Changing an antibody interface against a SnoaL-like protein

The target was a SnoaL-like domain-containing protein from Gammaproteobacteria.

Target sequence: MDDLPTLIRRLTDLEAIRDLVRRYAHYVWQGQALNAVDLFAVDGLMDMGPDGVIKGRQNLRAIYAEKVGGDLLLHPFVHNHVIDYGPDDCGDVVEAAGTCYLDLRCVRDGQSLMGSGYYQDVYVREQGVWKFRSRKLNMCYLAKPVDGWL

Starting antibody Fv, with the heavy and light chains each numbered sequentially: VH: EVQLVESGAEVKKPGASVKVSCKASGYTTTIPAIHWVRQAPGQRLEWMGWILSLWGWTKYSQKFQDRVTITRDTSASTAYMELSSLRSEDTAIYYCARIRQSYIERGGNLYLYYEAYWGQGTLVTVSS VL: QSALTQPASVSGSPGQSITISCTGTSSEVFGDTDLSWFQQHPGKAPKLMLYDDSNRPSGVSSRFSGSKSGNTASLTISGLQAEDEADYYCSSEPGPLELVFGGGTKLTVL

The predicted pose of the binder on its target:
């Protein structure tokens, strides 16, 4: 049986987690990649698939500070965000998981590209704030519009 | 599995440039992140730089940053390392390598691991 | 320029255990990095033996073990065999997207 404070906590946590992935996409869209990095926990990580894993907020900041905000144009659209929040019947929830689907419009090497993929996320509550503990990008396709999707 | 195949040996004169290719196989759509490492005869391994394939982000060692350019062609699953203004001390074997941290979710836990694959090496000889 | 120092050579007899050291210039920076070890036989590309200080990739013998404390990491080979004769390099990531190799250690099996 859920009492009202527990339901409010659950709804508030779910909304914070949804806002986390939306703000990441927002910061990337705006060329504010360092603000996107601040959404990671101190020991958080980003798995870029074939490009490997970047461990730690400081390492992410170093890479993003050097590489983002220049000529790279990324317009991610996030949607169909599935969150596994719980357990529902136990104390404070401090970790959650989710899948966040992604469509992407970008320019890479002077080429306009379109793609789709998804993030496999783990979220953690760090000092009262929900953060990415980990985020894995699975780019399912990324191609020129003229080339189609297969 | 993953294989990295480099272009053949080259002989160059001082002042020239060399461009070594590294073709990756075993991937579905793009090349992985690629490190470039060289080894002069009887000397230590020396990291030159790498490229993250998705966005073409590069990082070069301070020693080579003025002379090295690392690129990739995602449609050809190939990375390239170009070293300019060659000197005799640039005579070395040039390796491409995939060194990748990854993780697997198993039983609700995240396990971090490494993969490391090396090309066969490309001998570049710089002589007058 | 390497910030990682290794002995130039080390030797042992079959069946012995030997240790190869790898020393960084700063225990603060060295303690925060992940350390890897590579084995290289003559004329061949390096092979990863250990990563993240002490983890073995699949297919690497349990005779190879590693540790790191302060500004020193160690590769230990127990039950030394003739095929272990090779050059051994430690490697660290002092910053993101950067890789540094030690000077290498030639292991001779007598």
């Amino acid at each position: 049986m859920d009492d009202l404070p527990t339901l409010i906590r659950r709804l508030t946590d779910l909304e914070a987690i949804r806002d986390l992935v939306r703000r990441y996409a927002h910061y990337v869209w705006q060329g504010q990649a360092l603000n996107a990095v601040d959404l990671f926990a101190v020991d958080g990580l980003m798995d870029m698939g074939p490009d490997g894993v970047i461990k730690g907020r400081q390492n992410l900041r170093a890479i993003y500070a050097e590489k983002v905000g220049g000529d790279l144009l990324l317009h991610p659209f996030v949607h169909n965000h599935v969150i596994d929040y719980g357990p529902d019947d136990c104390g404070d929830v401090v970790e959650a998981a989710g899948t966040c689907y992604l469509d992407l419009r970008c320019v890479r090497d002077g080429q306009s590209l379109m793609g789709s993929g998804y993030y496999q996320d783990v979220y953690v509550r760090e000092q009262g704030v929900w953060k990415f503990r980990s985020r894995k990008l699975n780019m399912c396709y990324l191609a020129k519009p003229v080339d189609g999707w297969l | 599995e993953v294989q990295l195949v480099e272009s053949g040996a080259e002989v160059k004169k001082p002042g020239a440039s060399v461009k070594v290719s590294c073709k990756a196989s075993g991937y579905t759509t793009t090349i992985p992140a690629i490190h470039w490492v060289r080894q002069a005869p009887g000397q230590r391994l020396e990291w030159m730089g790498w490229i993250l394939s998705l966005w073409g982000w590069t990082k070069y060692s301070q020693k080579f940053q003025d002379r090295v350019t690392i690129t990739r062609d995602t449609s050809a699953s190939t990375a390239y390392m170009e070293l300019s203004s060659l000197r005799s001390e640039d005579t070395a074997i040039y390796y491409c390598a995939r060194i990748r941290q990854s993780y697997i979710e198993r039983g609700g836990n995240l396990y971090l691991y490494y993969e490391a694959y090396w090309g066969q090496g490309t001998l570049v000889t710089v002589s007058s | 320029q390497s910030a990682l120092t290794q002995p130039a050579s080390v030797s042992g007899s079959p069946g012995q255990s030997i240790t190869i050291s790898c020393t960084g210039t700063s225990s603060e920076v060295f303690g925060d990095t992940d350390l890897s070890w590579f084995q290289q036989h003559p004329g061949k590309a390096p092979k990863l033996m250990l990563y993240d200080d002490s983890n073995r990739p699949s297919g690497v013998s349990s005779r190879f073990s590693g540790s790191k404390s302060g500004n020193t990491a160690s590769l230990t080979i127990s039950g030394l065999q003739a095929e272990d004769e090779a050059d051994y390099y430690c490697s660290s990531e002092p910053g993101p997207l950067e890789l540094v190799f030690g000077g290498g250690t030639k292991l001779t099996v007598l």

All structures were computed, so every effect on binding is a prediction rather than a measurement.

The first variant, heavy L52P, made the modelled interaction much weaker than that of the starting design. The leucine, in CDR-H2, had rested against target D51, and with proline there the complex could not be modelled reliably. Proline restricts the backbone and removes an amide hydrogen, so it may have distorted a loop whose next residues bonded to the target through their main chain. The starting design remained the current lead.

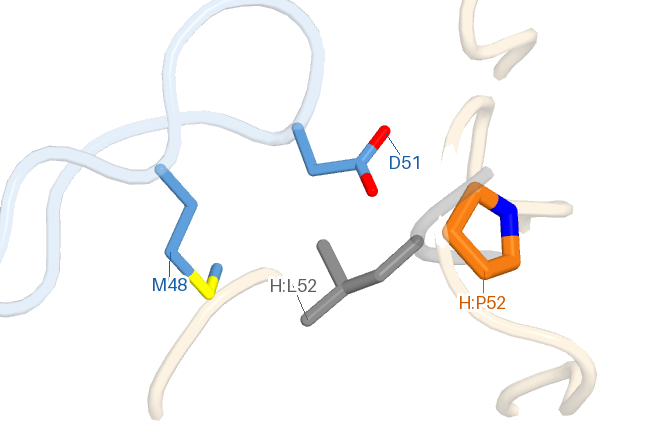
Heavy L52P near target M48 and D51, with the old side chain in gray, the new one in orange and target residues in blue. Here and below, any dashes link polar atoms that lie close in one sampled model; the text goes by what most predictions agree on, which may be fewer bonds.

With heavy S53E/light L97I, the predicted interaction also became much weaker. The backbone of heavy S53 in CDR-H2 had hydrogen-bonded to target D51, while light L97 in CDR-L3 had touched target I63. No dependable binding arrangement emerged. Repulsion between the new glutamate and target D51 was a plausible cause, although its effect could not be separated from that of the isoleucine. Neither change was kept.

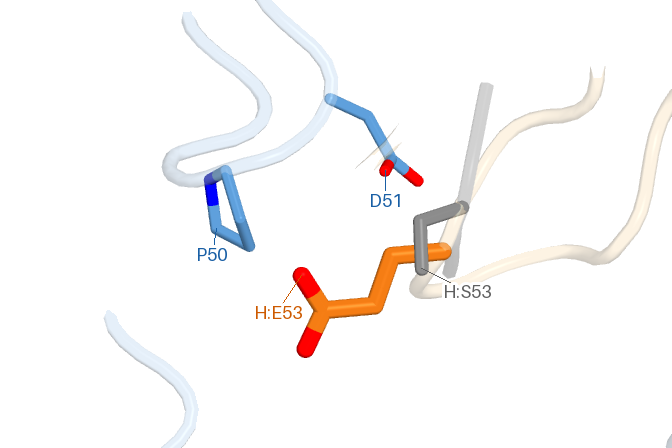
Heavy S53E beside target P50 and D51.

Heavy P32D/R100Q greatly weakened the modelled interaction and was discarded. In the current lead, heavy P32 in CDR-H1 lay against target P50, and heavy R100 in CDR-H3 hydrogen-bonded to the backbone of target G49 and touched G52. The variant's placement was too uncertain to reveal new contacts. Adding an acid and removing a base made this surface more negative, which may have been unfavorable near target D51.

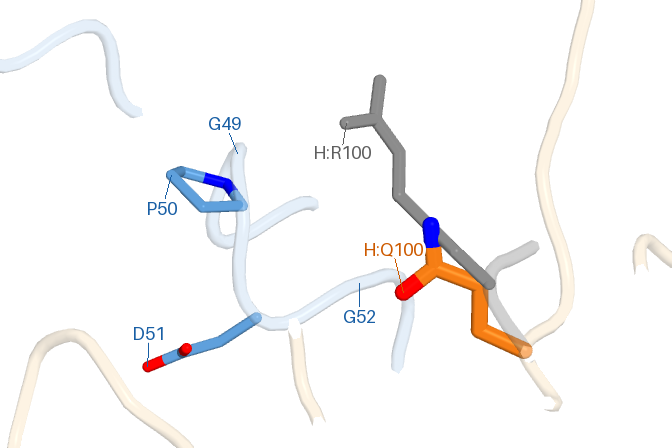
Heavy R100Q with target G49, P50, D51 and G52.

The modelled interaction was far weaker with heavy L52K/W55Y, and the starting design stayed in place. Heavy W55 in CDR-H2 had nestled among target L72, L74, L104, C106, R108 and L142, a largely hydrophobic patch. Tyrosine offered a smaller, more polar ring for that patch, while lysine put a charge where leucine had met target D51. Either could have been responsible, and there was no trustworthy complex to inspect.

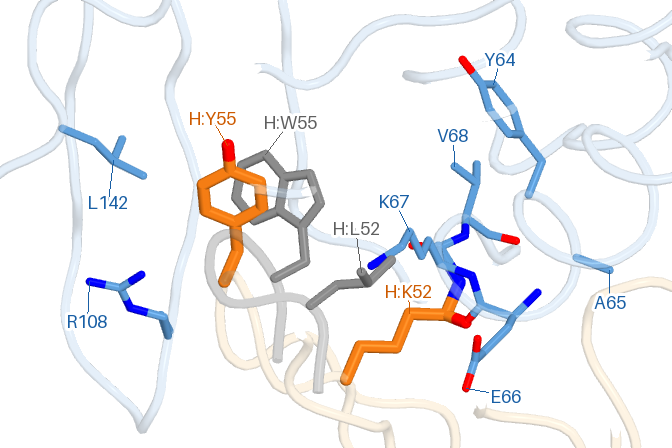
Heavy L52K/W55Y with target residues Y64 through V68, R108 and L142.

Heavy P32Y/W57V gave a weaker predicted interaction and was set aside. Heavy W57 in CDR-H2 had spanned target I63, K67, V68 and L72, whereas valine reached only E66. Heavy Y32 merely grazed target P50 and D51. Elsewhere, heavy A33 lost its backbone hydrogen bond to target P50, and heavy W55 lost touch with target C106 and R108. New contacts from heavy W50 to target I63 and heavy L52 to target M48 apparently did not compensate. Losing the broad indole ring probably mattered, but that change was not tested alone.

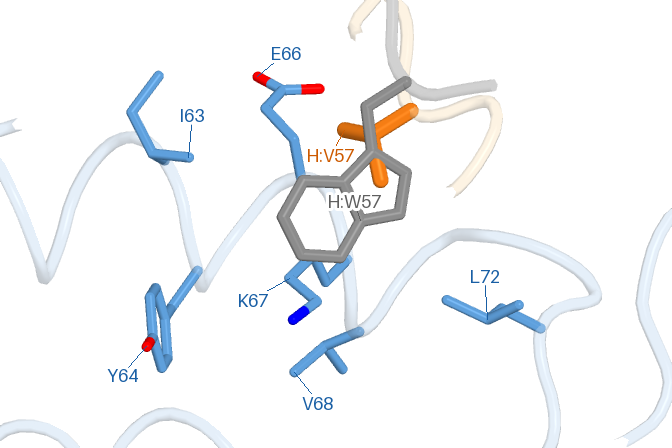
Heavy W57V among target I63, E66, K67, V68 and L72.

The single change heavy Q101D strengthened the modelled interaction. This CDR-H3 glutamine had only brushed target G52, V53 and K55. Aspartate settled against target K55, formed a salt bridge with it, and made a backbone-to-backbone hydrogen bond with target V53. The charge pair likely helped hold the loop alongside this target strand. Heavy R100 also gained a hydrogen bond to the backbone of target P50, heavy Y103 gained one to target D47, and heavy L110 met target R133, although light L97 left target I63. This variant became the current lead.

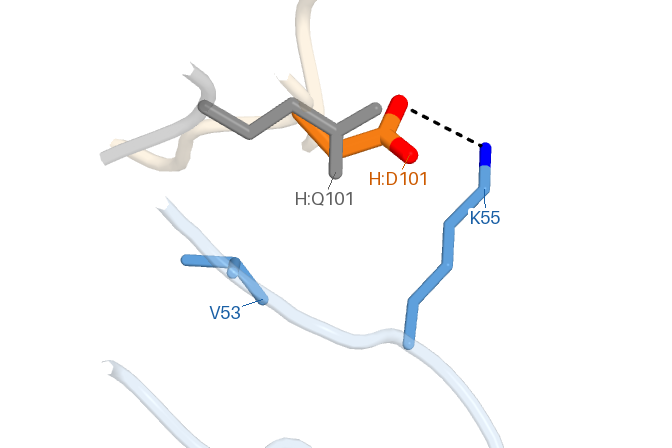
Heavy Q101D next to target V53 and K55.

Adding heavy L52M/R100L made the predicted interaction stronger again, and both changes were carried forward. Heavy M52 kept the contact with target D51 and extended to I54, as a longer, flexible hydrophobic side chain could. Heavy L100 gave up arginine's hydrogen bonds to the backbone of target G49 and P50 and lay against D51 and G52. A better nonpolar fit may have outweighed those bonds, though the share of each change was unknown.

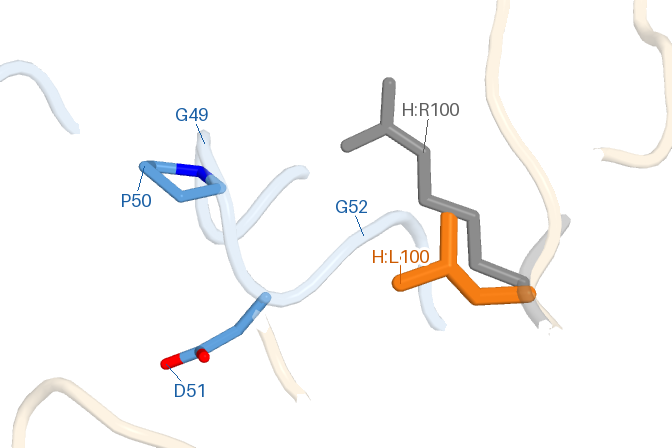
Heavy R100L alongside target G49, P50, D51 and G52.

Heavy P32G/Y103E produced a stronger modelled interaction and became the current lead. Glycine at heavy position 32 made only glancing contact with target P50 and D51. Heavy Y103 in CDR-H3 had hydrogen-bonded to target D47 and touched both D47 and V53, while glutamate stayed against D47, bringing like charges together. These local contacts did not explain the gain. Heavy L112 newly reached target V53, so a wider adjustment of the loops may have contributed.

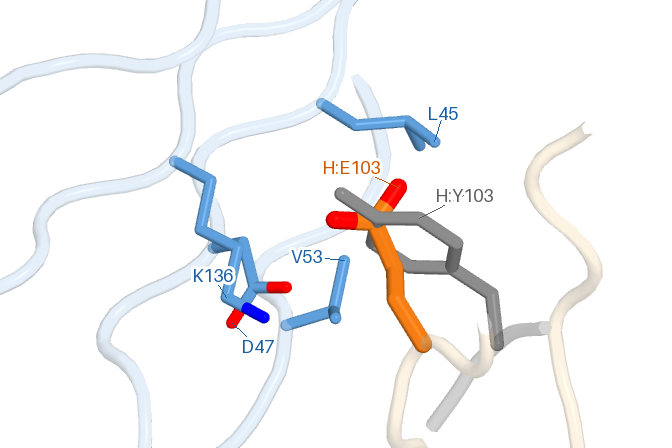
Heavy Y103E with target L45, D47, V53 and K136.

For heavy L54N/light D34N, the modelled interaction became much weaker, and the pair was dropped. Heavy N54 in CDR-H2 retained the backbone hydrogen bonds to target D51 and R108 and added a hydrogen bond to D51. In CDR-L1, however, neutral light N34 lost the salt bridge to target K55. Heavy W55 shifted away from target C106 and R108 toward M48, D51 and L137, and heavy L100 parted from target G52. The lost charge pair, the displaced tryptophan or both may have cost more than the new hydrogen bonding supplied.

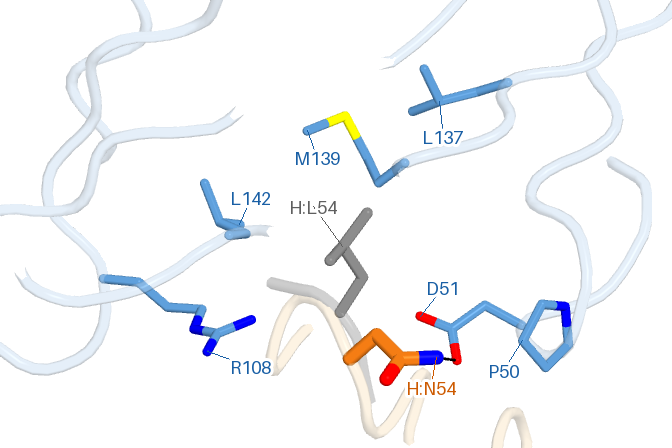
Heavy L54N with target P50, D51, R108, L137, M139 and L142.

Heavy L112P weakened the predicted interaction and was not retained. The CDR-H3 leucine had made a hydrophobic contact with target V53, whereas proline had no lasting contact with the target. Heavy D101 also lost its backbone bond to target V53 and its close fit against K55, although heavy S102 gained a hydrogen bond to target D47. This suggested that the change both removed a useful side chain and disturbed the loop's alignment with the strand.

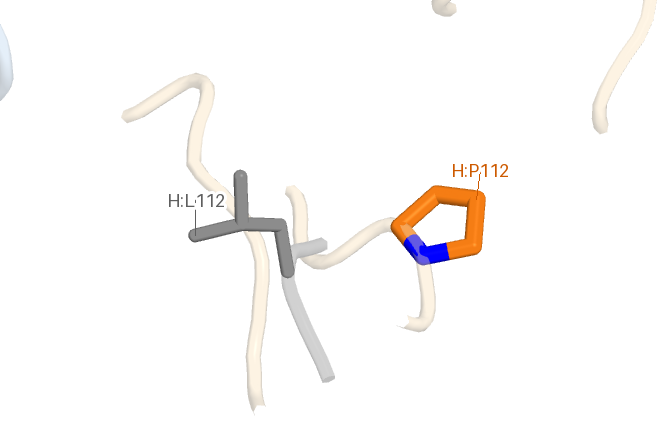
Heavy L112P, with the previous binder superimposed on the new pose and no target residue near enough to be drawn.

With heavy A33L/light L97Y, the modelled interaction grew stronger. Heavy L33 in CDR-H1 preserved alanine's backbone hydrogen bonds to target P50 and D51 and its contact with D51. Light L97, by then back against target I63, gave way to a tyrosine that leaned on target V53 and hydrogen-bonded to its backbone. Heavy W50 picked up target I63, while heavy M52 lost a contact with target M48. Tyrosine's ring and hydroxyl seemed suited to a strand offering both a nonpolar side chain and backbone polar groups, but neither change was isolated. Both entered the current lead.

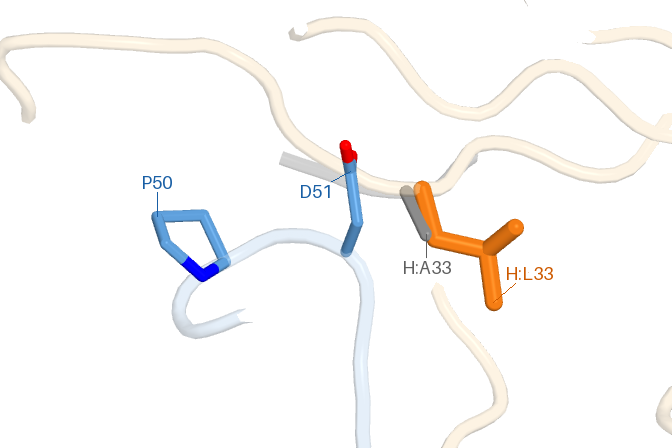
Heavy A33L beside target P50 and D51.

Light P96A left the predicted interaction about the same. The CDR-L3 proline had lain across target N59, A62 and I63 on a helix, and alanine touched only N59. The extra helix contacts therefore appeared to contribute little. The current lead kept its proline.

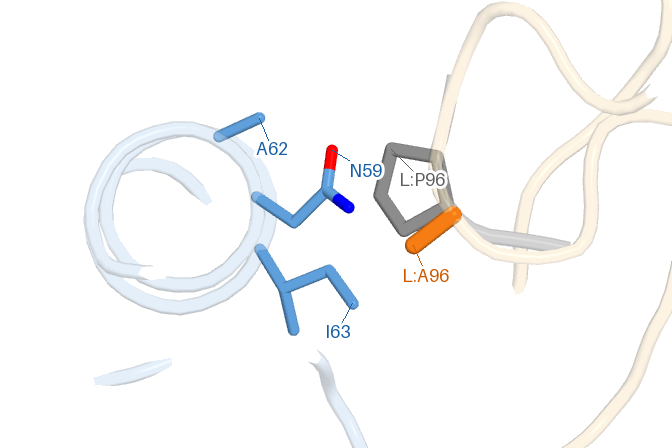
Light P96A near target N59, A62 and I63.

A weaker modelled interaction followed from heavy S53K/K59N, so neither CDR-H2 change was adopted. Heavy K53 maintained the backbone hydrogen bond to target D51 but formed no salt bridge with it. Heavy K59 had paired with target E66, and asparagine found no stable partner. Heavy W55 lost target R108, and light Y97 no longer rested on target V53, although it gained a bond to the backbone of target D51 and heavy M52 regained target M48. Either the bulkier residue at heavy position 53 or the missing salt bridge could have explained the decline.

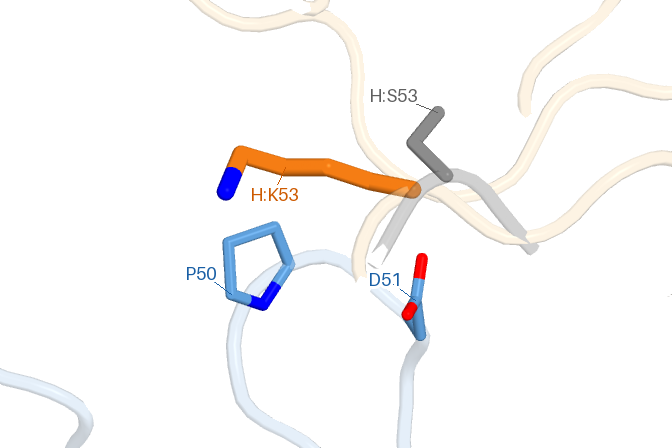
Heavy S53K with target P50 and D51.

Heavy K59V left the modelled interaction essentially unchanged and was not carried forward. Valine gave up the salt bridge to target E66 and only skimmed K67. That bridge thus appeared dispensable, which pointed toward heavy S53K as the likelier problem in the preceding variant, although asparagine and valine need not behave alike.

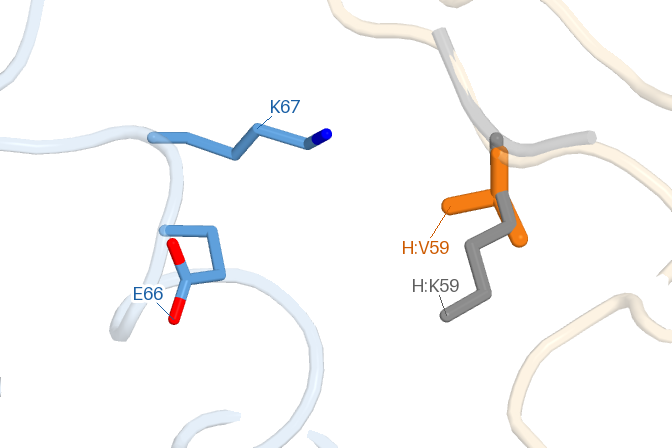
Heavy K59V near target E66 and K67.

The best design overall carried heavy P32G/A33L/L52M/R100L/Q101D/Y103E and light L97Y. Its predicted interaction was much stronger than that of the starting design, and its interface was modelled with confidence.

Final sequences: VH: EVQLVESGAEVKKPGASVKVSCKASGYTTTIGLIHWVRQAPGQRLEWMGWIMSLWGWTKYSQKFQDRVTITRDTSASTAYMELSSLRSEDTAIYYCARILDSEIERGGNLYLYYEAYWGQGTLVTVSS VL: QSALTQPASVSGSPGQSITISCTGTSSEVFGDTDLSWFQQHPGKAPKLMLYDDSNRPSGVSSRFSGSKSGNTASLTISGLQAEDEADYYCSSEPGPYELVFGGGTKLTVL

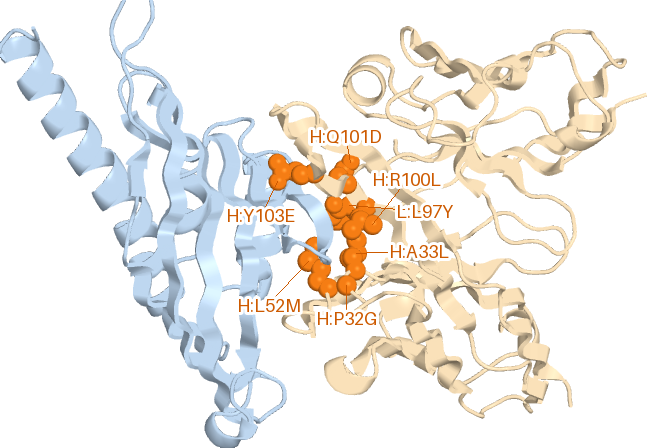
The whole final complex, with the target in pale blue, the binder in pale orange and side chains that differ from the start as orange spheres.

Taken together, the predictions favored a binder that gripped target P50 through K55 with backbone hydrogen bonds, supplied by heavy positions 33, 53, 54 and 101. They favored acidic side chains facing target K55, most clearly aspartate at heavy position 101 and probably also light D34. Around that strand they favored leucine at heavy position 112 and, on the evidence of paired changes, nonpolar heavy L33, M52 and L100 along with light Y97. Large aromatic side chains carried the neighboring surface, with heavy W55 in the patch around target L74, L104 and L142 and heavy W57 against target I63, K67, V68 and L72. Light position 96 tolerated alanine, and heavy position 59 tolerated valine.

The predictions argued against proline at heavy positions 52 and 112. More tentatively, because these changes came in pairs, they disfavored shrinking heavy W55 or W57, placing long charged side chains at heavy positions 52 or 53, putting aspartate or tyrosine at heavy position 32, and introducing asparagine at heavy position 54 while removing the charge of light D34.